The target is a helicase from Pseudomonadota: MLKFKFLLWAFAQLLRRKIRRDANAARYVASKNLVCQIRTVSGAGRYFVIKDGTVRSFAGLAATPRFTLTFTSAAKGFEILSAKDAQAAFLRGVGSKDLIISGDFREVLWFQGLTAFLQPPKIVLPYDRTVF

The starting nanobody, numbered sequentially along its chain: QVQLQESGGGLVQAGGSLRLSCAASGTISELDPMGWYRQAPGKEREFVATIVLTTATYYADSVKGRFTISRDNAKNTVYLQMNSLKPEDTAVYYCAVMRFRGGLIHYWGQGTQVTVSS

In silico complex, binder last:
Amino acid sequence: MLKFKFLLWAFAQLLRRKIRRDANAARYVASKNLVCQIRTVSGAGRYFVIKDGTVRSFAGLAATPRFTLTFTSAAKGFEILSAKDAQAAFLRGVGSKDLIISGDFREVLWFQGLTAFLQPPKIVLPYDRTVF
Amino acid sequence: QVQLQESGGGLVQAGGSLRLSCAASGTISELDPMGWYRQAPGKEREFVATIVLTTATYYADSVKGRFTISRDNAKNTVYLQMNSLKPEDTAVYYCAVMRFRGGLIHYWGQGTQVTVSS
Repeated sequence: MLKFKFLLWAFAQLLRRKIRRDANAARYVASKNLVCQIRTVSGAGRYFVIKDGTVRSFAGLAATPRFTLTFTSAAKGFEILSAKDAQAAFLRGVGSKDLIISGDFREVLWFQGLTAFLQPPKIVLPYDRTVF
Repeated sequence: QVQLQESGGGLVQAGGSLRLSCAASGTISELDPMGWYRQAPGKEREFVATIVLTTATYYADSVKGRFTISRDNAKNTVYLQMNSLKPEDTAVYYCAVMRFRGGLIHYWGQGTQVTVSS
């Protein structure tokens, strides 16, 4: 429970830092207006407001999120969201029904692209592996 | 890098069916979503359907129940079966492969025209 809540809070902080430091991330969010949420079936969660070139998060659930990611438990949510291959863990979670995606799938893809800015620097680096 | 070749578009009467195909060349993972978008004259390009692996499918509300997306990973090919076609389905249909590389990157095909006559 605490790890999951902390990870959700930390996402917003890390994304804001990345947006400030990376022009590509800043450009990615510049015109976006989106409210989405991540929760458990038991009700724990946060919602995220992407607006005015930044990301904010709030404890609790939004009234009309564009999409919701629902995990069967906080432990599963933490495991999937913190996995080193997050995309593969996401898909296995959907297949096992540990993760339920509802709402606008286009916005889910966009949000995954935003969180991809937080992945390790070696994402898709086809050159010399020792330099990066 | 990734090239996408669409086929199967054409003219069809309302209520008819078409099957679009998109063959992808280059390096594609089964974790890379593939999908279909469409653009009618004077409108923005809009989402139609996407598939990840062979089983995780998502549709725009306007096509649910009428369109079916499927994927053959061995052939790197995605299909769109379009049934019960309506004049409002008239558009250029684009195949897409999506990758996540610090953002969301779409690779697009040339598009194939679908025209539904009333």

All structures and binding effects described here come from computation, not from measurement.

## Mutant 1

The F100Y mutant looks like a step backward in predicted binding. In CDR3, F100 packs against target Q87, L109, Q112 and G113. The tyrosine instead meets target Q87, A88 and L91, with a backbone hydrogen bond to Q87. The pose shifts, adding CDR2 contacts but breaking the backbone hydrogen bond between binder G103 and target G113. The added hydroxyl may not suit the original site.

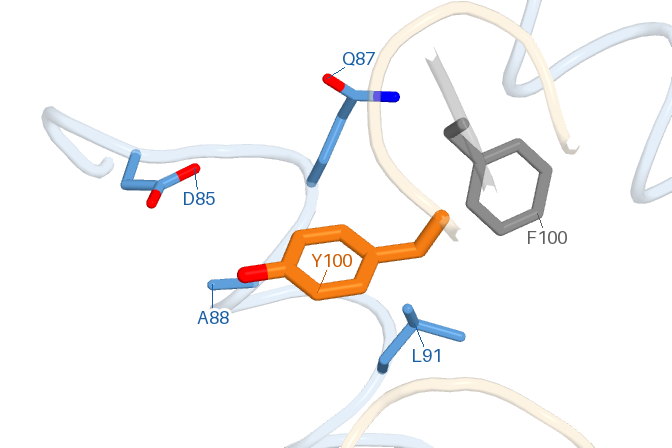
F100Y beside target Q87, A88 and L91, with the old side chain gray and overlaid on the new pose, the new one orange and target residues blue. In every panel, a dashed line is a polar contact in that particular model; the text counts only contacts that most of the models share.

## Mutant 2

Under L31I, L53E, Y58N and G103A, predicted affinity drops sharply, and no reliable pose emerges. Binder L31 loses its assured place against target A88, as do Y58 against target F105 and G103 against target G113. Removing an aromatic ring or stiffening the glycine could hurt, but neither is tested alone.

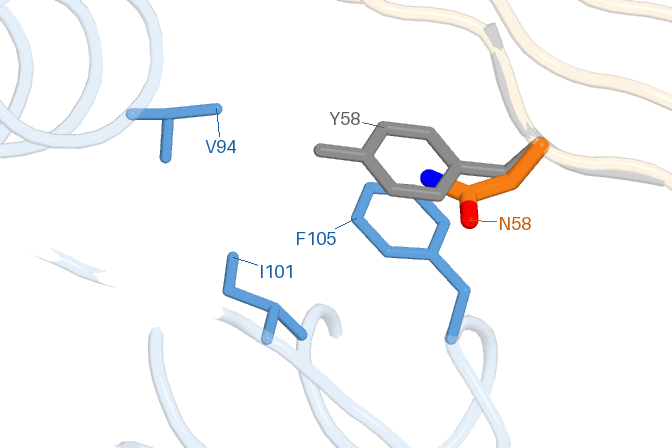
Y58N on the earlier pose, near target V94, I101 and F105.

## Mutant 3

Binding after L31K, F100V, G102D and L104A is predicted to be much weaker, with the nanobody's placement uncertain. In the working design, F100 and L104 both lean on target L109, so shrinking them plausibly uncovers that hydrophobic residue. The new charges may also contribute.

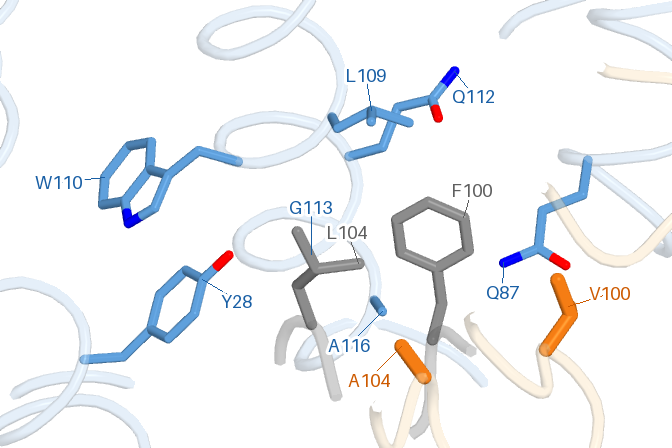
F100V and L104A on the earlier pose, around target Q87, L109 and Q112.

## Mutant 4

The mutant combining L31Y, R101G, G102R and L104F looks like a large step backward in the prediction. Aromatic rings replace the leucines touching target A88 and L109, while the CDR3 arginine moves one position along. Crowding is possible, but there is no dependable pose to check.

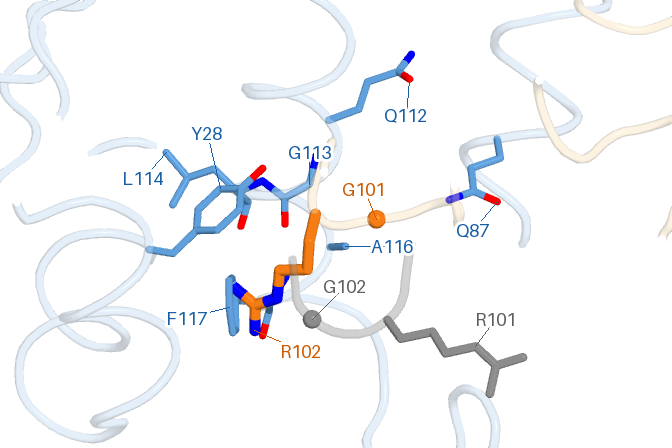
R101G and G102R on the earlier pose, near target G113, A116 and F117.

## Mutant 5

Under R101F, computed affinity goes down. Binder R101 only grazes target V124, whereas the phenylalanine packs against target F90 and T115. However, the pose shifts: binder F100 and G103 lose their contacts with target G113, binder L104 leaves target L109, and binder R99 approaches the similarly charged target K122. The new packing apparently costs more than it returns.

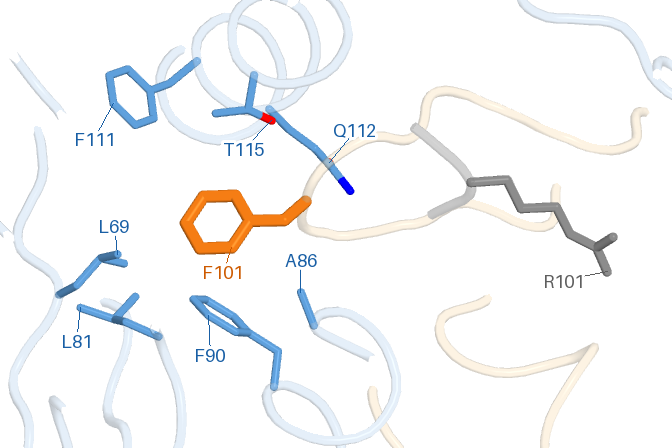
R101F near target F90 and T115, with the old binder laid onto the new pose.

## Mutant 6

Binding after R101W is predicted to be far weaker. Unlike the lightly engaged arginine, tryptophan reaches target L81, A86 and F90. The nanobody shifts again, gaining some contacts but separating its F100 from target Q87 and G113, and its V52 from target L91. Both aromatics at position 101 seem to pull CDR3 out of a better arrangement.

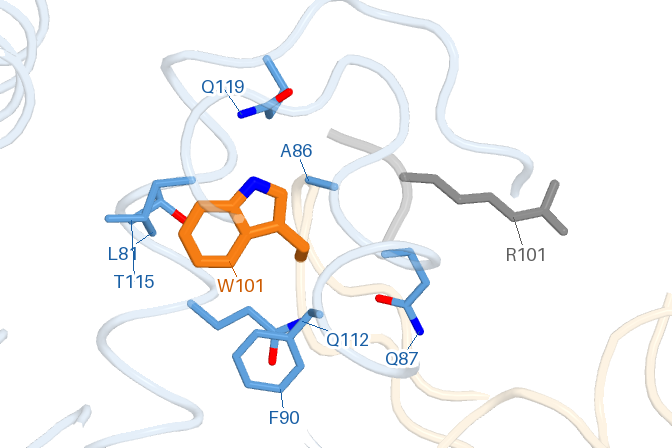
R101W near target L81, A86 and F90, with the old binder laid onto the new pose.

## Mutant 7

The mutant with L31S and Y107H looks like an improvement in predicted binding and becomes the working design. In CDR1, leucine's packing against target A88 gives way to serine's light touch on target L91. Binder position 107 has no lasting contact before or after. The contacts do not explain the gain, and neither mutation can claim it alone.

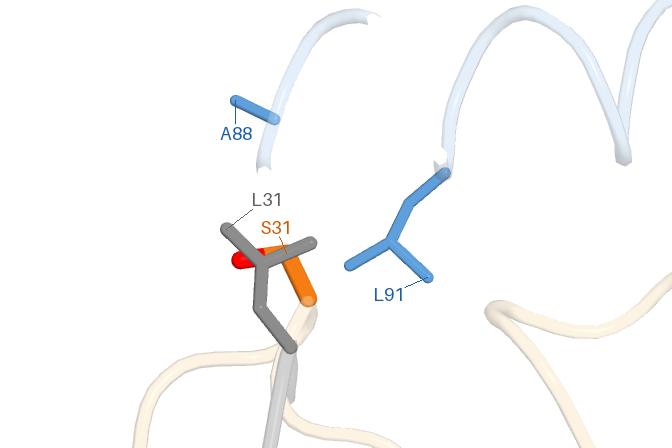
L31S beside target A88 and L91.

## Mutant 8

Under R101G and G102R, modelled affinity falls steeply. Both CDR3 positions merely skim the target around A116, before and after, yet the pose shifts. Moving a glycine changes where a loop can bend, which may matter more here than direct contact.

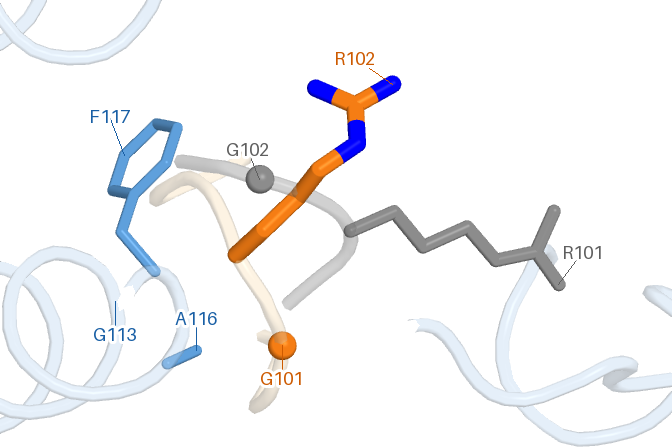
R101G and G102R beside target G113, A116 and F117.

## Mutant 9

Binding after L104V is expected to be weaker. In the working design, L104 rests against target L109 and makes a backbone hydrogen bond to target Y28. Valine only brushes them, suggesting that this CDR3 position benefits from leucine's longer reach.

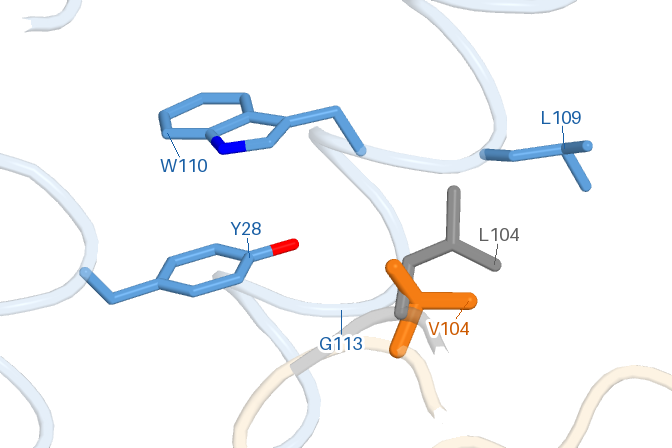
L104V beside target Y28, L109 and G113.

## Mutant 10

The mutant with G103Y and L104A looks like a major setback in the prediction, and its pose is unresolved. Alanine probably cannot match leucine's packing against target L109. Tyrosine, meanwhile, may disturb the close backbone approach that lets binder G103 bond to target G113.

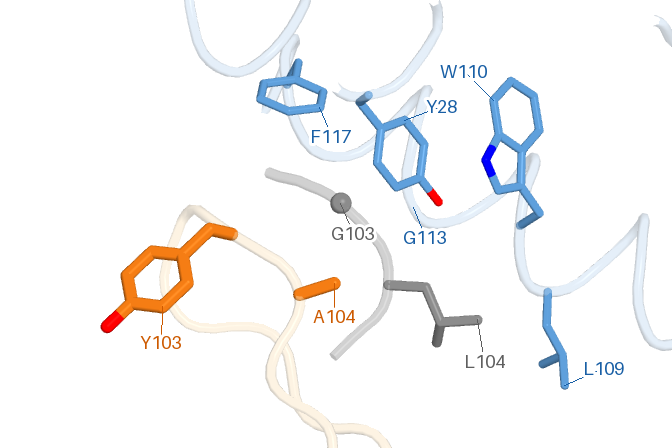
G103Y and L104A on the earlier pose, near target Y28, L109 and G113.

## Mutant 11

Under L104D, predicted affinity plunges, and no convincing complex forms. Aspartate would put a charge where leucine meets target L109. Stripping water from a charge without offering it a partner is costly, which could explain why this mutation fares worse than valine.

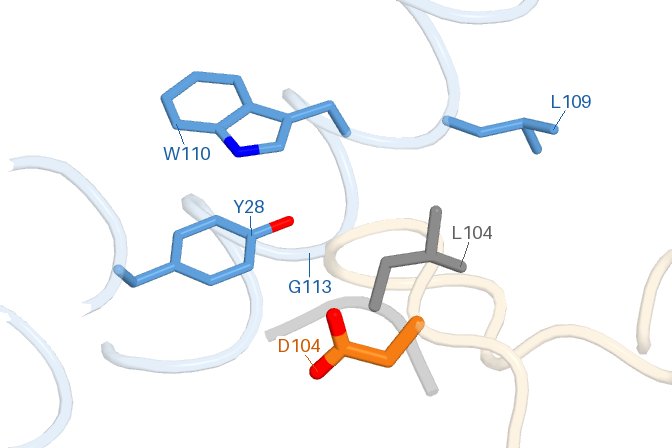
L104D on the earlier pose, near target Y28, L109 and W110.

## Mutant 12

Binding after A56V is predicted to be about the same, so the working design keeps alanine. In CDR2, valine turns a glancing contact with target V94 into real packing. An added hydrophobic contact does not automatically bring a gain.

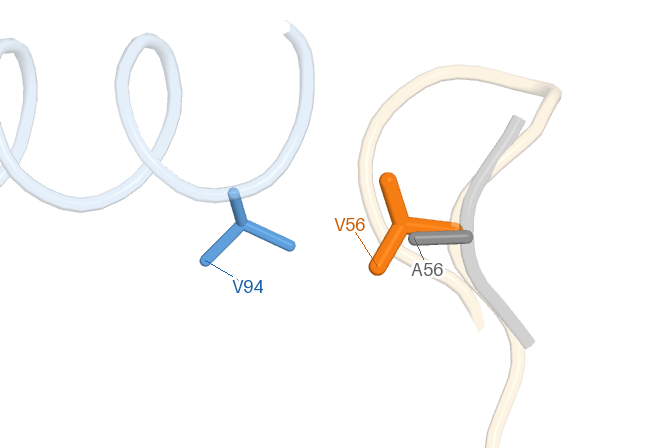
A56V beside target V94, with the old binder laid onto the new pose.

## Mutant 13

The mutant with F100Y and G103Y looks like a big step backward in computed binding, with no trustworthy pose. It alters both the ring lying against target Q87, L109 and Q112 and the glycine bonded to target G113. F100Y is already unfavorable alone, and bulk at position 103 may compound the damage.

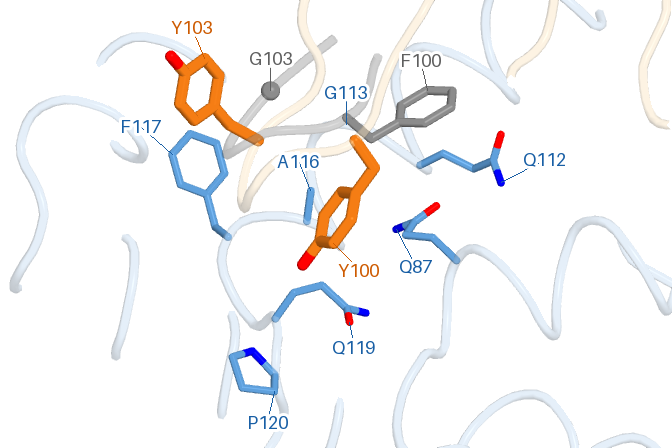
F100Y and G103Y on the earlier pose, near target Q87, Q112 and G113.

## Mutant 14

Under L53G, predicted affinity goes up, and the mutation joins the working design. This CDR2 position hardly touches target L91 with either residue. The new contacts appear in CDR1: binder E30 packs against target L91, while binder S31 packs against target Q87 and binder D32 hydrogen-bonds to it. Removing the leucine may let the neighboring loop settle closer.

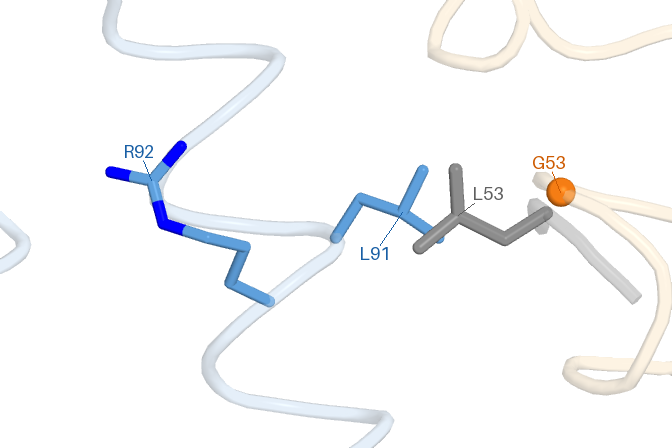
L53G beside target L91 and R92.

## Mutant 15

Binding after P33L, V52I, G102R and L104V is predicted to be stronger, and all four enter the working design. In CDR1, L33 trades proline's contact with target L109 for target L91 and F105. In CDR2, I52 keeps target L91 and adds V94 and F105, so both larger side chains cover one hydrophobic patch.

Where glycine made little contact, binder R102 forms a salt bridge with target D22 and lies against target F117. Binder E30 leaves target L91 to pair with target R92. Binder V104 again loosens its hold on target Y28 and L109. Since L104V is unfavorable alone, the other mutations probably outweigh it together.

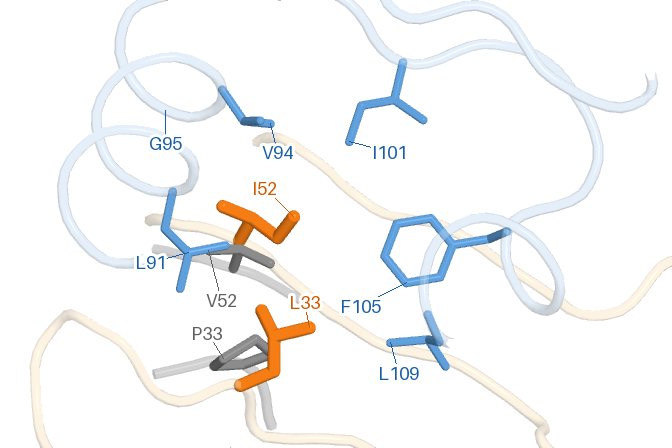
P33L and V52I near target L91, V94 and F105, with the old binder laid onto the new pose.

## Mutant 16

The mutant combining E30L, S31V, A56P and R99K looks like a severe loss in the prediction and cannot be placed reliably. Leucine cannot keep binder E30's salt bridge to target R92, and valine may fit less well than serine against target Q87 and A88. Binder positions 56 and 99 make little contact, though proline could distort CDR2.

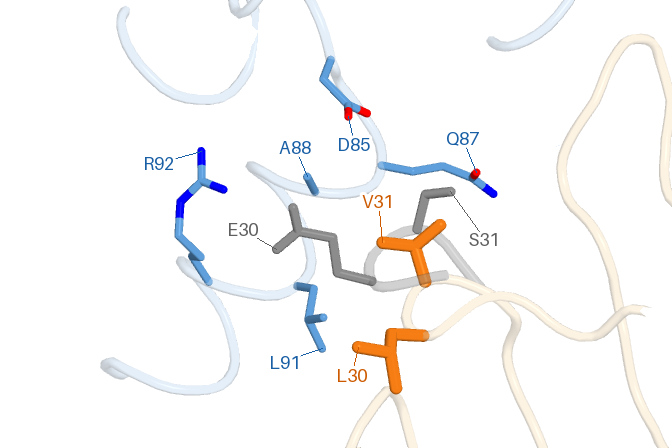
E30L and S31V near target Q87, A88 and R92.

## Mutant 17

Under S31E and T54E, computed affinity goes far down. Replacing the serine that sits against target Q87 and A88, E31 gains a salt bridge with target K122 but lies near the negatively charged target D85. Binder position 54 has no steady contact either way. Repulsion may outweigh the new pairing, although the two mutations are not separated.

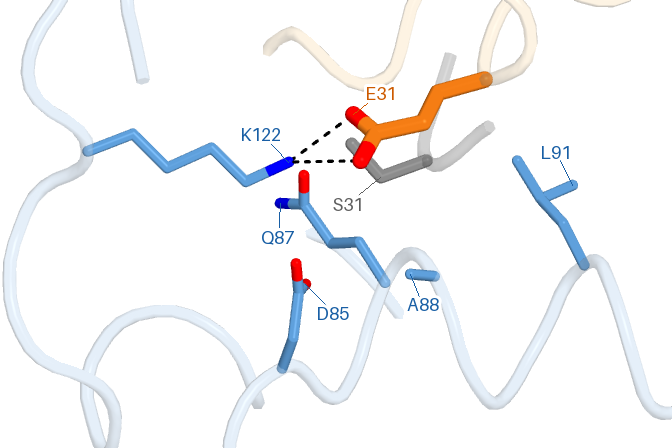
S31E near target D85, Q87 and K122.

## What the predictions favor

The best design is mutant 15, which carries L31S, P33L, V52I, L53G, G102R, L104V and Y107H. It is predicted to bind far better than the starting nanobody, with a confidently modelled interface.

Its sequence is: QVQLQESGGGLVQAGGSLRLSCAASGTISESDLMGWYRQAPGKEREFVATIIGTTATYYADSVKGRFTISRDNAKNTVYLQMNSLKPEDTAVYYCAVMRFRRGVIHHWGQGTQVTVSS

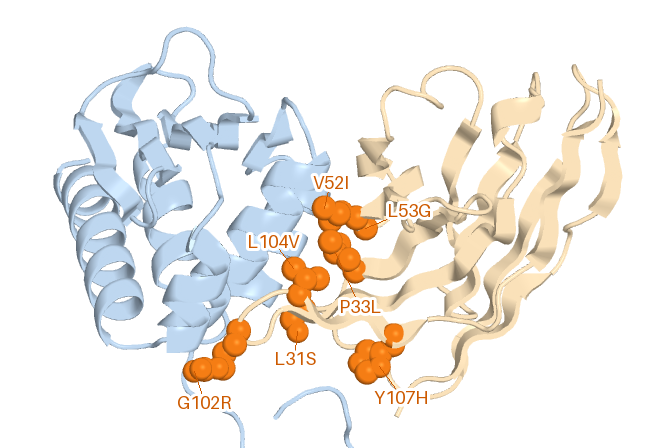
The final complex, with the target pale blue, the binder pale orange and side chains that differ from the start as orange spheres.

The predictions favor hydrophobic cover for target L91, V94, F105 and L109, supplied by binder L33, F47, T50, I52, Y58 and M98. In CDR3, they favor phenylalanine at 100 and glycine at 103, whose backbone bonds to target G113. Complementary charges flank this core, pairing binder E30 with target R92 and binder R102 with target D22, although R102 succeeds only in a combination that retains binder R101. Small residues appear to suit binder positions 31 and 53. At binder position 104, leucine beats valine in the direct comparison, even though the best design carries valine.

The binder changes to avoid are tyrosine at 100, aromatics at 101 and aspartate at 104. Evidence from combined mutations also argues against glycine at 101, any side chain at 103 and a negative charge at 31.